Target: a bacterial DUF4829 domain-containing protein.

Target sequence: MKHIIRLAAVIFTVTVLYAQNTLITEKSFIVVRNGKEVTATYGGKTLSGNSWKDRKDPSAVLAAFFVSYFKQTDDWHDLIVNNTFYEILIDEMNEAYKQFYGIADTISITISPEKFMLKGDATAFYTIKIAYSYEGKTDEGEDEVTMEKDKKSGEWLVAELPL

Starting binder: MSLAERMRRFALRVLRRLRGAAERARRGATRRGRRGYEDLIDLIERLIRRIERGEDVEAIFKEFSLKMVFRLDKEIFRIDEADR

Backbone model:
């Protein structure tokens, strides 16, 4: 009896996690800054307006974070978790833009559905691809971003970014 | 200055500020929260000392990342709130 119940719970958890992953996003977001121009695409199509900025979709929140961050607007401040380090994170992300991201000639972020993992109903992990050029040289890498769902609003927030 | 040196100086600046914030959080924490913040501060201080001694920042962050610091803070905050 106990082992059957535990096995059913494990199977159900895996099934729910897989279904949520499939429903959240099916195509890649790509955010590119080229000079001062910032564009975002979803599945190869350029995004415009605000209809794509769904705070119930963690991939869309992460894309909107990078759009605002690369534009250097303040909108991304509302897209990160408010924890012990919140004000320091804002300050240091602004400094990181001045010293690293803002000096790049181009920078792009790829948020791919196959690089996504949902853990339960409130945590998501992405391995994002980062590519940039600086003084005629190009480089690329990957890093992991953590997203968390706010319990009050049900909206997703960026919880952990590379610094 | 080189990119590597900018990264090193930036990492130290961030870690020192995170240490200060963790120290402030410890002062307002419950008993279990205080112990948690002490461990977090110790971790941050170890990272700072390794960087100050000239260890490669990129190698340090492959072993330990700022994500570990943020994850520990989150767990400490959860424990602290549960005890209030």
């Amino acid at each position: 009896m106990k082992h059957i119940i535990r096995l059913a719970a494990v199977i159900f958890t895996v099934t729910v996690l897989y279904a949520q992953n499939t429903l959240i996003t099916e195509k890649s977001f790509i955010v590119v800054r080229n000079g001062k121009e910032v564009t975002a695409t979803y599945g190869g199509k350029t995004l415009s307006g605000n209809s794509w900025k769904d705070r119930k979709d963690p991939s869309a929140v992460l894309a909107a974070f990078f759009v605002s961050y690369f534009k250097q607007t303040d909108d991304w401040h509302d897209l990160i978790v408010n924890n012990t380090f919140y004000e320091i994170l804002i300050d240091e992300m602004n400094e990181a833009y001045k010293q690293f991201y803002g000096i790049a000639d181009t920078i792009s972020i790829t948020i791919s559905p196959e690089k996504f993992m949902l853990k339960g109903d409130a945590t998501a992990f992405y391995t994002i691809k980062i590519a940039y050029s600086y003084e005629g040289k190009t480089d690329e890498g990957e890093d992991e971003v953590t997203m968390e769902k706010d319990k009050k609003s049900g909206e997703w927030l960026v919880a952990e970014l590379p610094l | 200055m080189s990119l590597a040196e900018r990264m090193r100086r930036f990492a130290l600046r961030v870690l020192r500020r995170l240490r200060g914030a963790a120290e402030r959080a410890r002062r307002g924490a419950t008993r279990r929260g205080r112990r948690g913040y002490e461990d977090l501060i110790d971790l941050i201080e170890r990272l700072i000392r390794r960087i100050e001694r000239g260890e490669d920042v990129e190698a340090i962050f492959k072993e330990f990342s700022l994500k570990m610091v943020f994850r520990l803070d989150k767990e400490i905050f959860r424990i602290d709130e549960a005890d209030r």

All structures and outcomes here come from prediction, not measurement, and real binding may differ.

## Design 1: M7F

Binder Met7, in helix 1, rests against target Phe100. With phenylalanine in its place, the design is a better predicted binder and becomes the working design. Phe7 keeps the same partner, so the gain probably comes from a rigid aromatic ring fitting Phe100 better than a flexible chain.

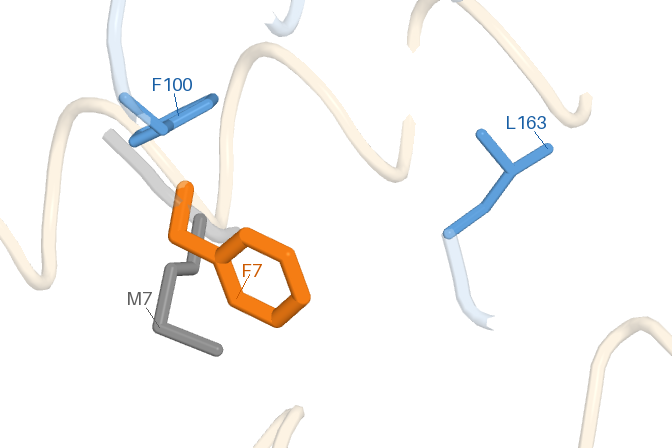
M7F, with the old side chain in gray, the new one in orange, and target Phe100 and Leu163 in blue. The close-ups each come from a single predicted structure, whose polar contacts are dashed; the description keeps to bonds found in a majority of the models.

## Design 2: A21L

Farther along helix 1, binder Ala21 lies against target Phe85. The calculation strongly disfavors leucine here, and no reliable bound arrangement emerges. The space beside Phe85 may admit a methyl group and little more.

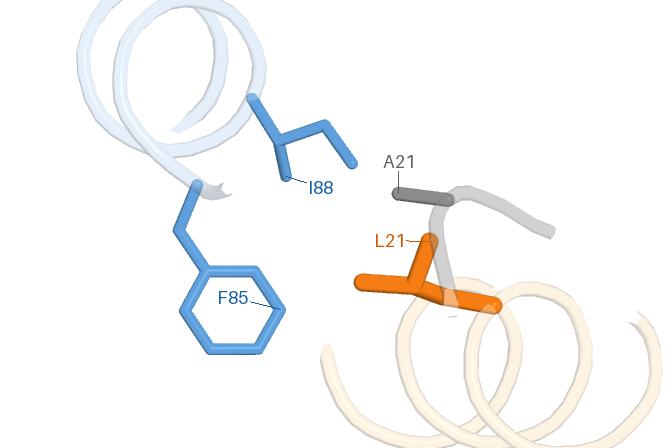
A21L beside target Phe85 and Ile88.

## Design 3: L18V+L66V+F70M

Binder Leu18 and Phe70 both meet target Phe85, while binder Leu66 meets target Leu163. The three swaps make a poorer predicted binder. The binder shifts: Val18 still reaches Phe85, but Val66 has no stable partner and Met70 only grazes the target around Phe85 and Leu89. Binder Lys74 also stops resting against target Glu148. Smaller or more flexible side chains probably fill the interface less well, though no single swap can be blamed.

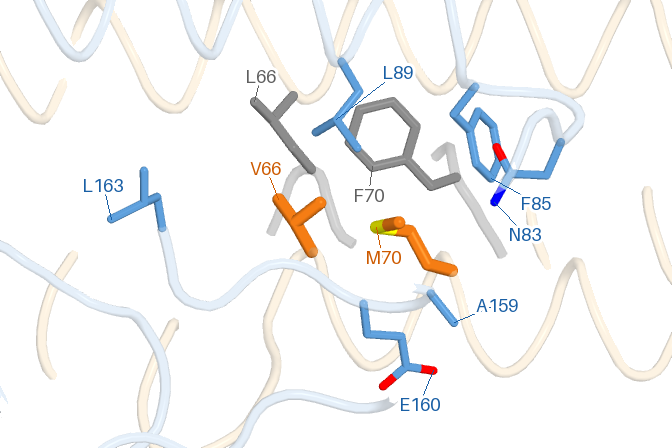
F70M and L66V with target Asn83, Phe85, Leu89, Ala159, Glu160 and Leu163.

## Design 4: L66M

This swap changes only binder Leu66, the helix 4 neighbor of target Leu163. Predicted binding is about the same, and the working design keeps leucine. Met66 merely brushes Leu163, which suggests that a snug fit there is not essential.

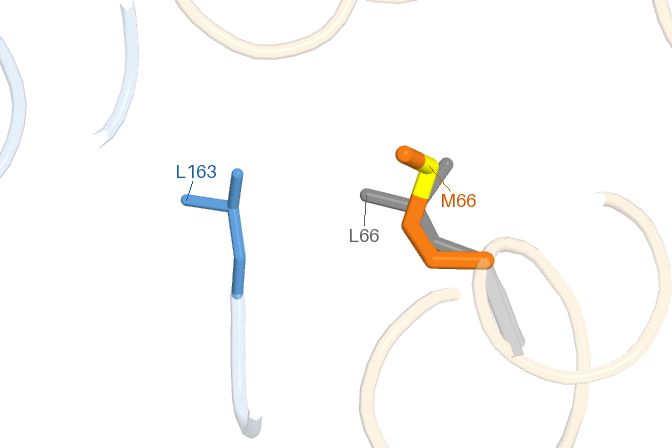
L66M next to target Leu163.

## Design 5: F10Y+A21E+F70K

Binder Phe10 lies across target Glu92, Glu95, Ala96 and Phe100, and binder Ala21 and Phe70 touch target Phe85. This design is expected to be a much weaker binder. It cannot be placed on the target with confidence. Two charges beside the nonpolar Phe85 ring are a plausible cause, although the added hydroxyl of Tyr10 could also contribute.

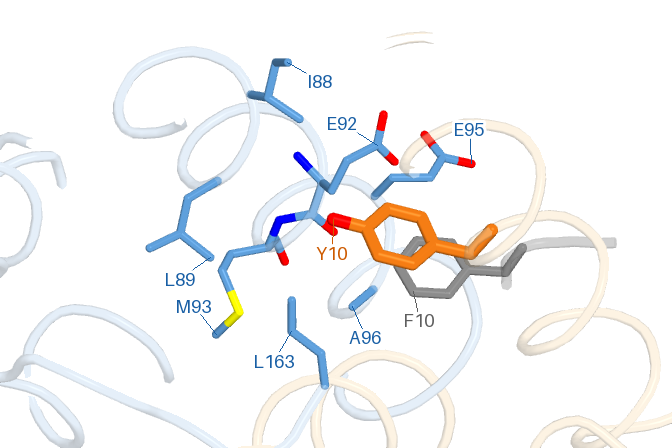
F10Y, overlaid on the earlier pose, among target residues including Glu92, Glu95 and Ala96.

## Design 6: V14R

Binder Val14 sits against target Glu92, midway along helix 1. Arginine here gives a far poorer predicted binder, whose position on the target is uncertain. Although the neighboring glutamate offers an opposite charge, the site probably lacks room for a long side chain that needs contact with water.

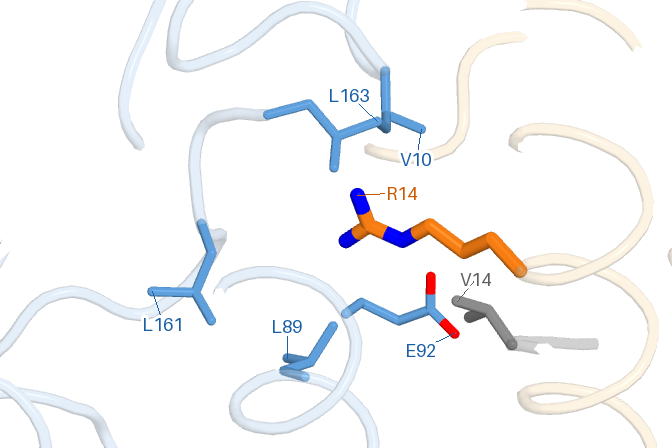
V14R with target Val10, Leu89, Glu92, Leu161 and Leu163.

## Design 7: R13K+L18P+K67I

Binder Arg13 forms a salt bridge with target Glu92, and binder Leu18 touches target Phe85. Binder Lys67 pairs with target Asp143, hydrogen-bonds to the Glu144 backbone and lies against Glu160. The combination is heavily disfavored by the calculation and yields no trustworthy complex. Proline probably disrupts helix 1, since it lacks a backbone hydrogen-bond donor, but its effect cannot be separated from the others.

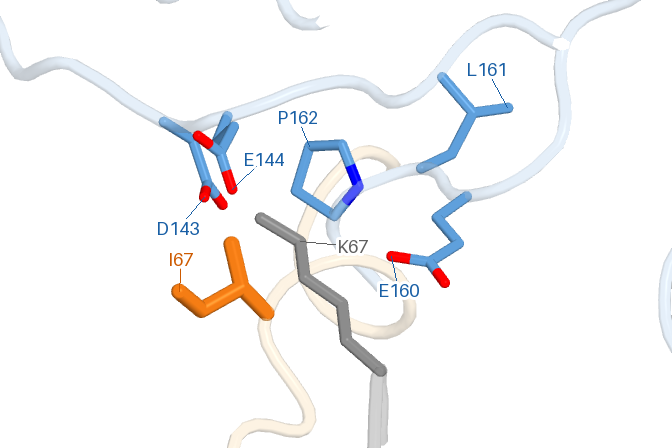
K67I, overlaid on the earlier pose, near target Asp143, Glu144 and Glu160.

## Design 8: A25S+L66I+K67L

Binder Ala25 skims target Thr84, binder Leu66 meets target Leu163, and binder Lys67 makes polar links to target Asp143 and Glu144. A weaker binder is expected from these swaps. Ser25 and Ile66 keep the old contacts, while Leu67 loses the polar links and leans on target Glu160 and Leu161.

Binder Glu58 gains a salt bridge to target Arg6, but binder Arg13 and Val69 no longer fit closely against target Glu92 and Phe85, respectively. Together, the losses seem to outweigh the gains.

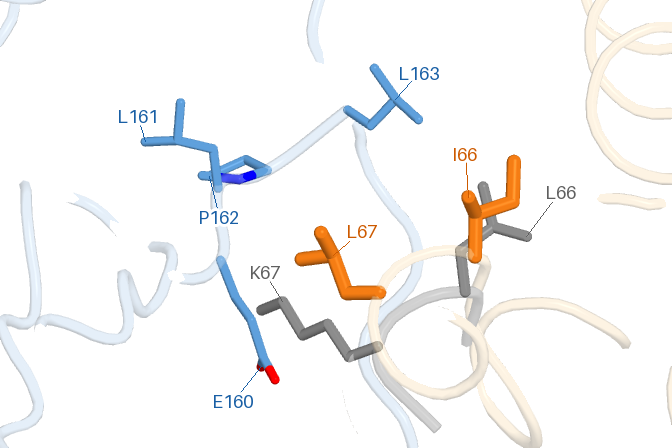
K67L and L66I with target Glu160, Leu161, Pro162 and Leu163, the old binder overlaid on the new pose.

## Design 9: F10L+L18F+L66K

Binder Phe10 covers the target helix from Glu92 to Phe100, while binder Leu18 and Leu66 touch target Phe85 and Leu163, respectively. The result is a much poorer predicted binder with no dependable placement. Losing the ring at position 10, crowding position 18 or adding charge beside Leu163 could each be responsible.

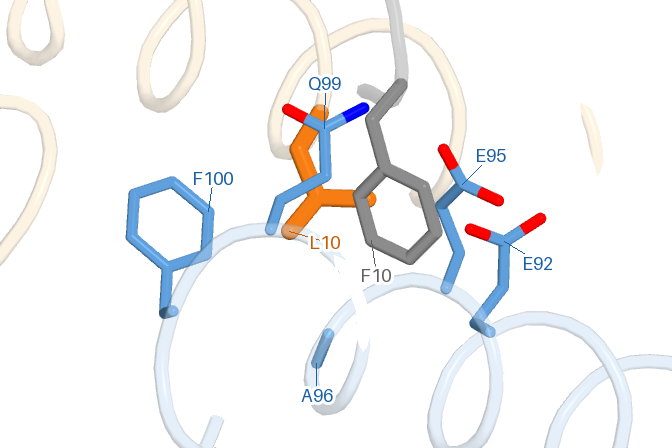
F10L facing target Glu92, Glu95, Ala96, Gln99 and Phe100.

## Design 10: E45R+K62R+D73F

Binder Glu45 and Lys62, in helices 2 and 3, have no lasting contact with the target. Binder Asp73 hydrogen-bonds to target Thr84 and touches Phe85. The calculation favors this set, and all three swaps enter the working design.

Phe73 gives up the hydrogen bond and rests on Phe85, while neither arginine finds a regular partner. The binder shifts, bringing its Leu3 to target Tyr134 and its Arg6 to target Gln99 and Ile103. Its Leu18 and Ala21 draw away from Phe85, and its Lys67 from target Glu160. Removing a charge beside Phe85 may help, but so may a more positive binder facing an acidic surface.

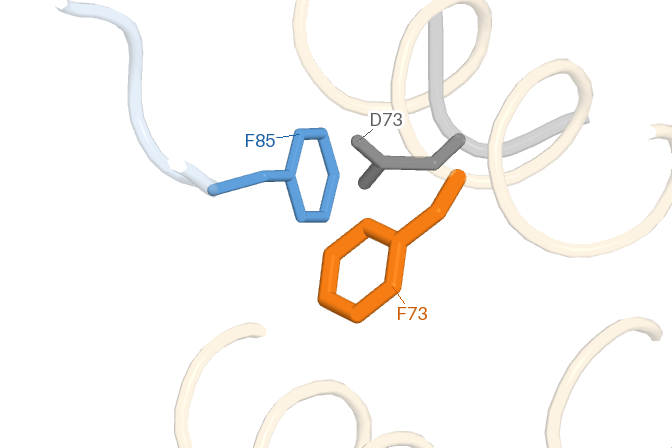
D73F beside target Phe85, with the old binder overlaid on the new pose.

## Design 11: M68D

Binder Met68 lies in helix 4 without consistently touching the target. The calculation has no real preference between it and aspartate, so methionine stays. Asp68 finds no partner either, which likely explains why such different chemistry is tolerated.

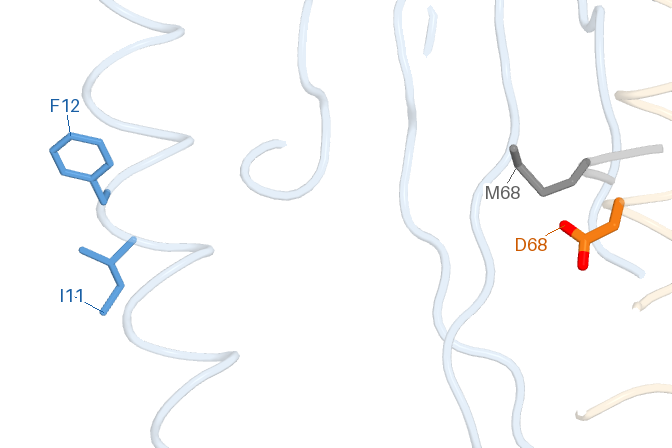
M68D with target Ile11 and Phe12.

## Design 12: A4S+F61L+R71I

Binder Ala4 and Phe61 have no regular target partners, whereas binder Arg71 forms salt bridges with target Glu144 and Glu160. The design is expected to be a far weaker binder. Its position shifts, with Ile71 only grazing Glu160 and Ser4 and Leu61 still outside the interface. The lost salt bridges are the most direct explanation, though the other swaps might disturb the binder's own fold.

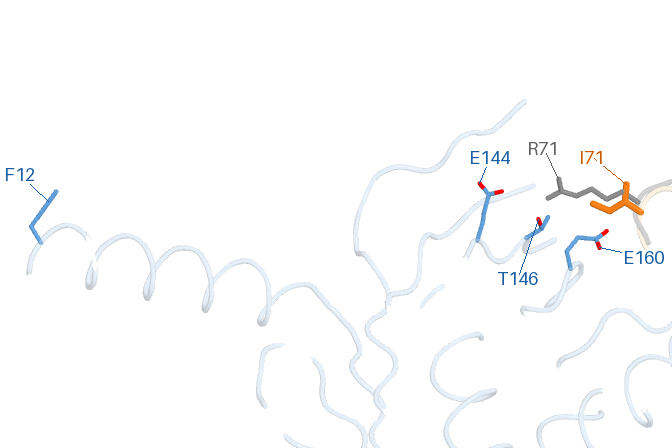
R71I with target Phe12, Glu144, Thr146 and Glu160.

## Design 13: F7R+R17P+E58N

Binder Phe7 meets target Phe100, and binder Arg17 lies along target Ile88 while pairing with Asp91 and Glu92. Binder Glu58 has no stable target contact. These swaps produce a far poorer predicted binder.

None of the new residues holds on to the target. Binder Arg6 also loses target Gln99 and Phe100, although binder Phe10 picks up Gln99. Removing an aromatic contact and the salt bridges, perhaps with a proline kink as well, probably undermines helix 1's grip.

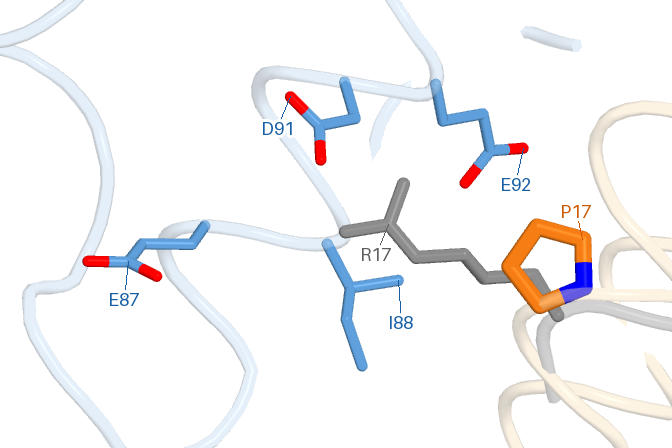
R17P opposite target Glu87, Ile88, Asp91 and Glu92.

## Design 14: L3V+F10N+E58K

Binder Leu3 touches target Tyr134, binder Phe10 spans target Glu92, Glu95, Ala96 and Phe100, and binder Glu58 lacks a regular partner. The calculation strongly disfavors the design and cannot settle on a bound position. Small, polar asparagine is unlikely to replace the ring's broad surface, making F10N the main suspect, though it is not tested alone.

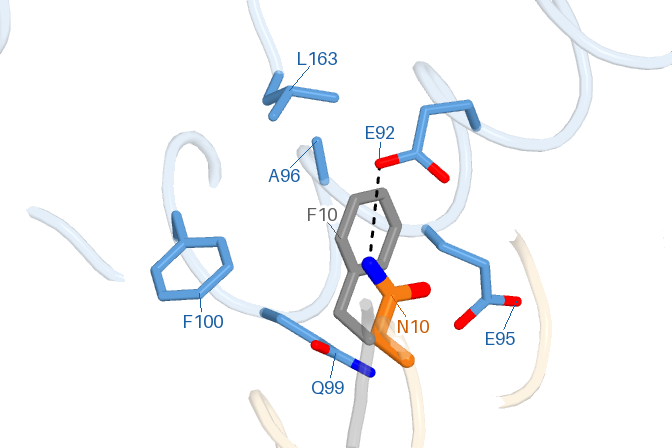
F10N with target Glu92, Glu95, Ala96, Gln99, Phe100 and Leu163.

## Design 15: K67L

In the working design, binder Lys67 still links to target Asp143 and the Glu144 backbone. With leucine, the binder is expected to be about as strong, and the swap is not kept. Leu67 settles against target Glu160, binder Phe77 gains target Phe85, and binder Phe70 loses target Ile88. The new contacts may offset the lost polar links. K67L therefore need not explain design 8, although the surrounding sequence now differs.

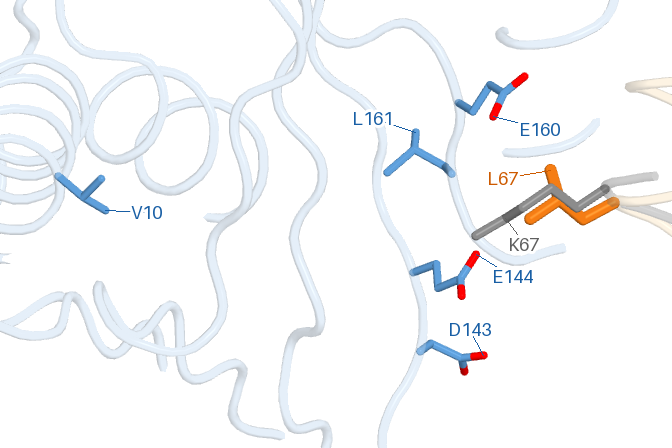
K67L among target Val10, Asp143, Glu144, Glu160 and Leu161.

## Design 16: R19E

Binder Arg19 belongs to helix 1 but makes no sustained contact with the target. Reversing its charge gives a comparable predicted binder, and the working design retains arginine. Glu19 also stays clear of the target, suggesting that charge at this position matters little.

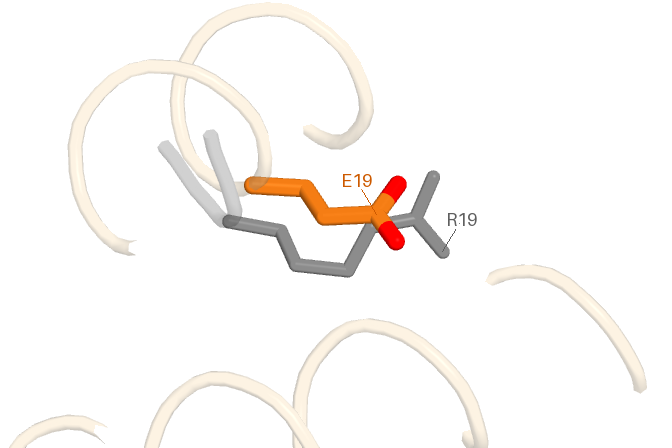
R19E, with no target residue near enough to draw.

## Design 17: R13F

Binder Arg13 lies against target Glu92 and Glu95 and forms a salt bridge with Glu92. Phenylalanine here is expected to make a much weaker binder. No convincing complex is found, probably because a nonpolar ring leaves these acidic side chains without a nearby balancing charge.

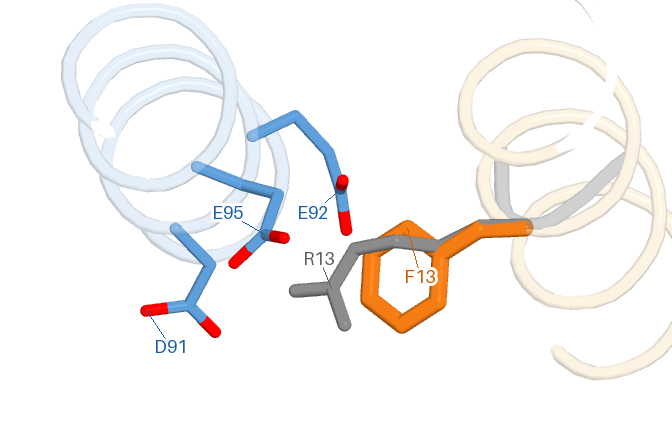
R13F, overlaid on the earlier pose, with target Asp91, Glu92 and Glu95.

## Design 18: F73G+K74R+F77E

In helix 4, binder Phe73 and Lys74 touch target Phe85, and binder Phe77 touches target Thr84. This combination is a better predicted binder and becomes the working design.

Gly73 hardly reaches Phe85, but Arg74 forms salt bridges with target Glu148 and Glu160 and lies against Asn83 and Ala159. Glu77 meets target Asn83 and hydrogen-bonds to both the side chain and backbone of Thr84. The binder shifts, returning its Leu18 and Ala21 to Phe85 and adding its Leu40 there. Its Arg6 lets go of target Gln99 and Ile103, and its Phe70 of target Ile88. The new polar network and the room left by glycine may work together, but their shares are unknown.

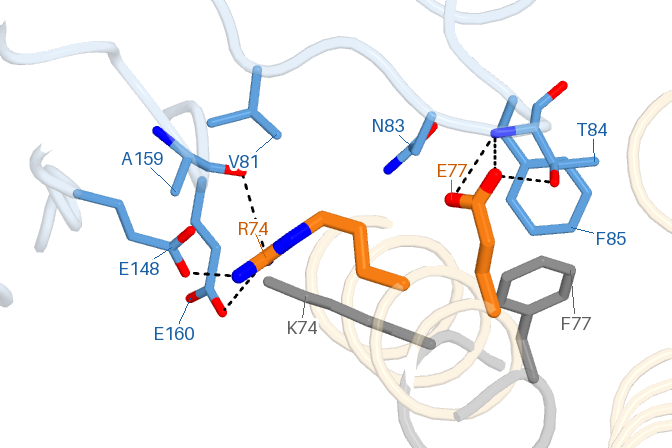
K74R and F77E with target residues including Asn83, Thr84, Phe85, Glu148, Ala159 and Glu160.

## What the predictions favor

Design 18 is the best overall and a far better predicted binder than the start, with a confidently modelled interface. It carries M7F+E45R+K62R+D73G+K74R+F77E.

Final binder: MSLAERFRRFALRVLRRLRGAAERARRGATRRGRRGYEDLIDLIRRLIRRIERGEDVEAIFREFSLKMVFRLGREIERIDEADR

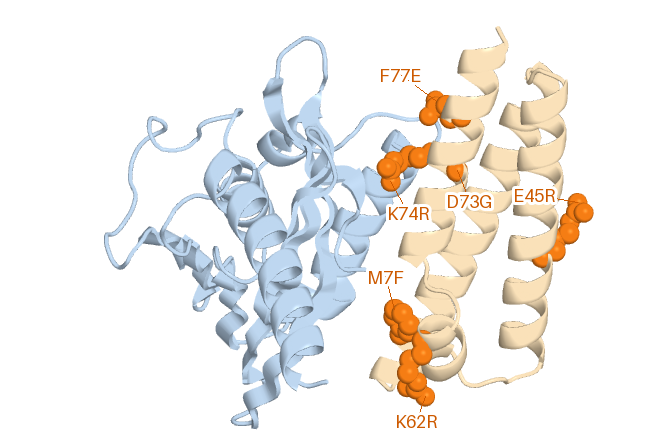
The final complex, with the target in pale blue, the binder in pale orange and side chains that differ from the start as orange spheres.

The predictions favor nonpolar cover for two target rings. Target Phe100 suits phenylalanine at binder positions 7 and 10. A single swap supports Phe7, while every design replacing Phe10 is strongly disfavored but includes other swaps. Target Phe85 is surrounded by binder Leu18, Ala21, Leu40 and Phe70, and position 21 is best kept small. Between these patches, binder position 14 prefers compact valine to arginine.

The target's acidic residues call for well-placed positive charges. Binder Arg13 and Arg17 serve the patch at target Asp91 and Glu92, and binder Arg71, Arg74 and Arg78 serve target Glu148 and Glu160. Of these, only Arg13 is tested alone. At the loop holding target Thr84, the calculation favors a hydrogen-bonding Glu77 on the binder, together with Gly73 and Arg74.

Binder positions 19, 66, 67 and 68 each tolerate the single swap tried, without predicted gain. The changes to avoid are bulky residues at positions 14 and 21 and a nonpolar ring in place of Arg13. Combined swaps also argue, less firmly, against proline in helix 1, the loss of binder Phe10 or Phe70, and the removal of the salt bridges made by binder Arg17 and Arg71.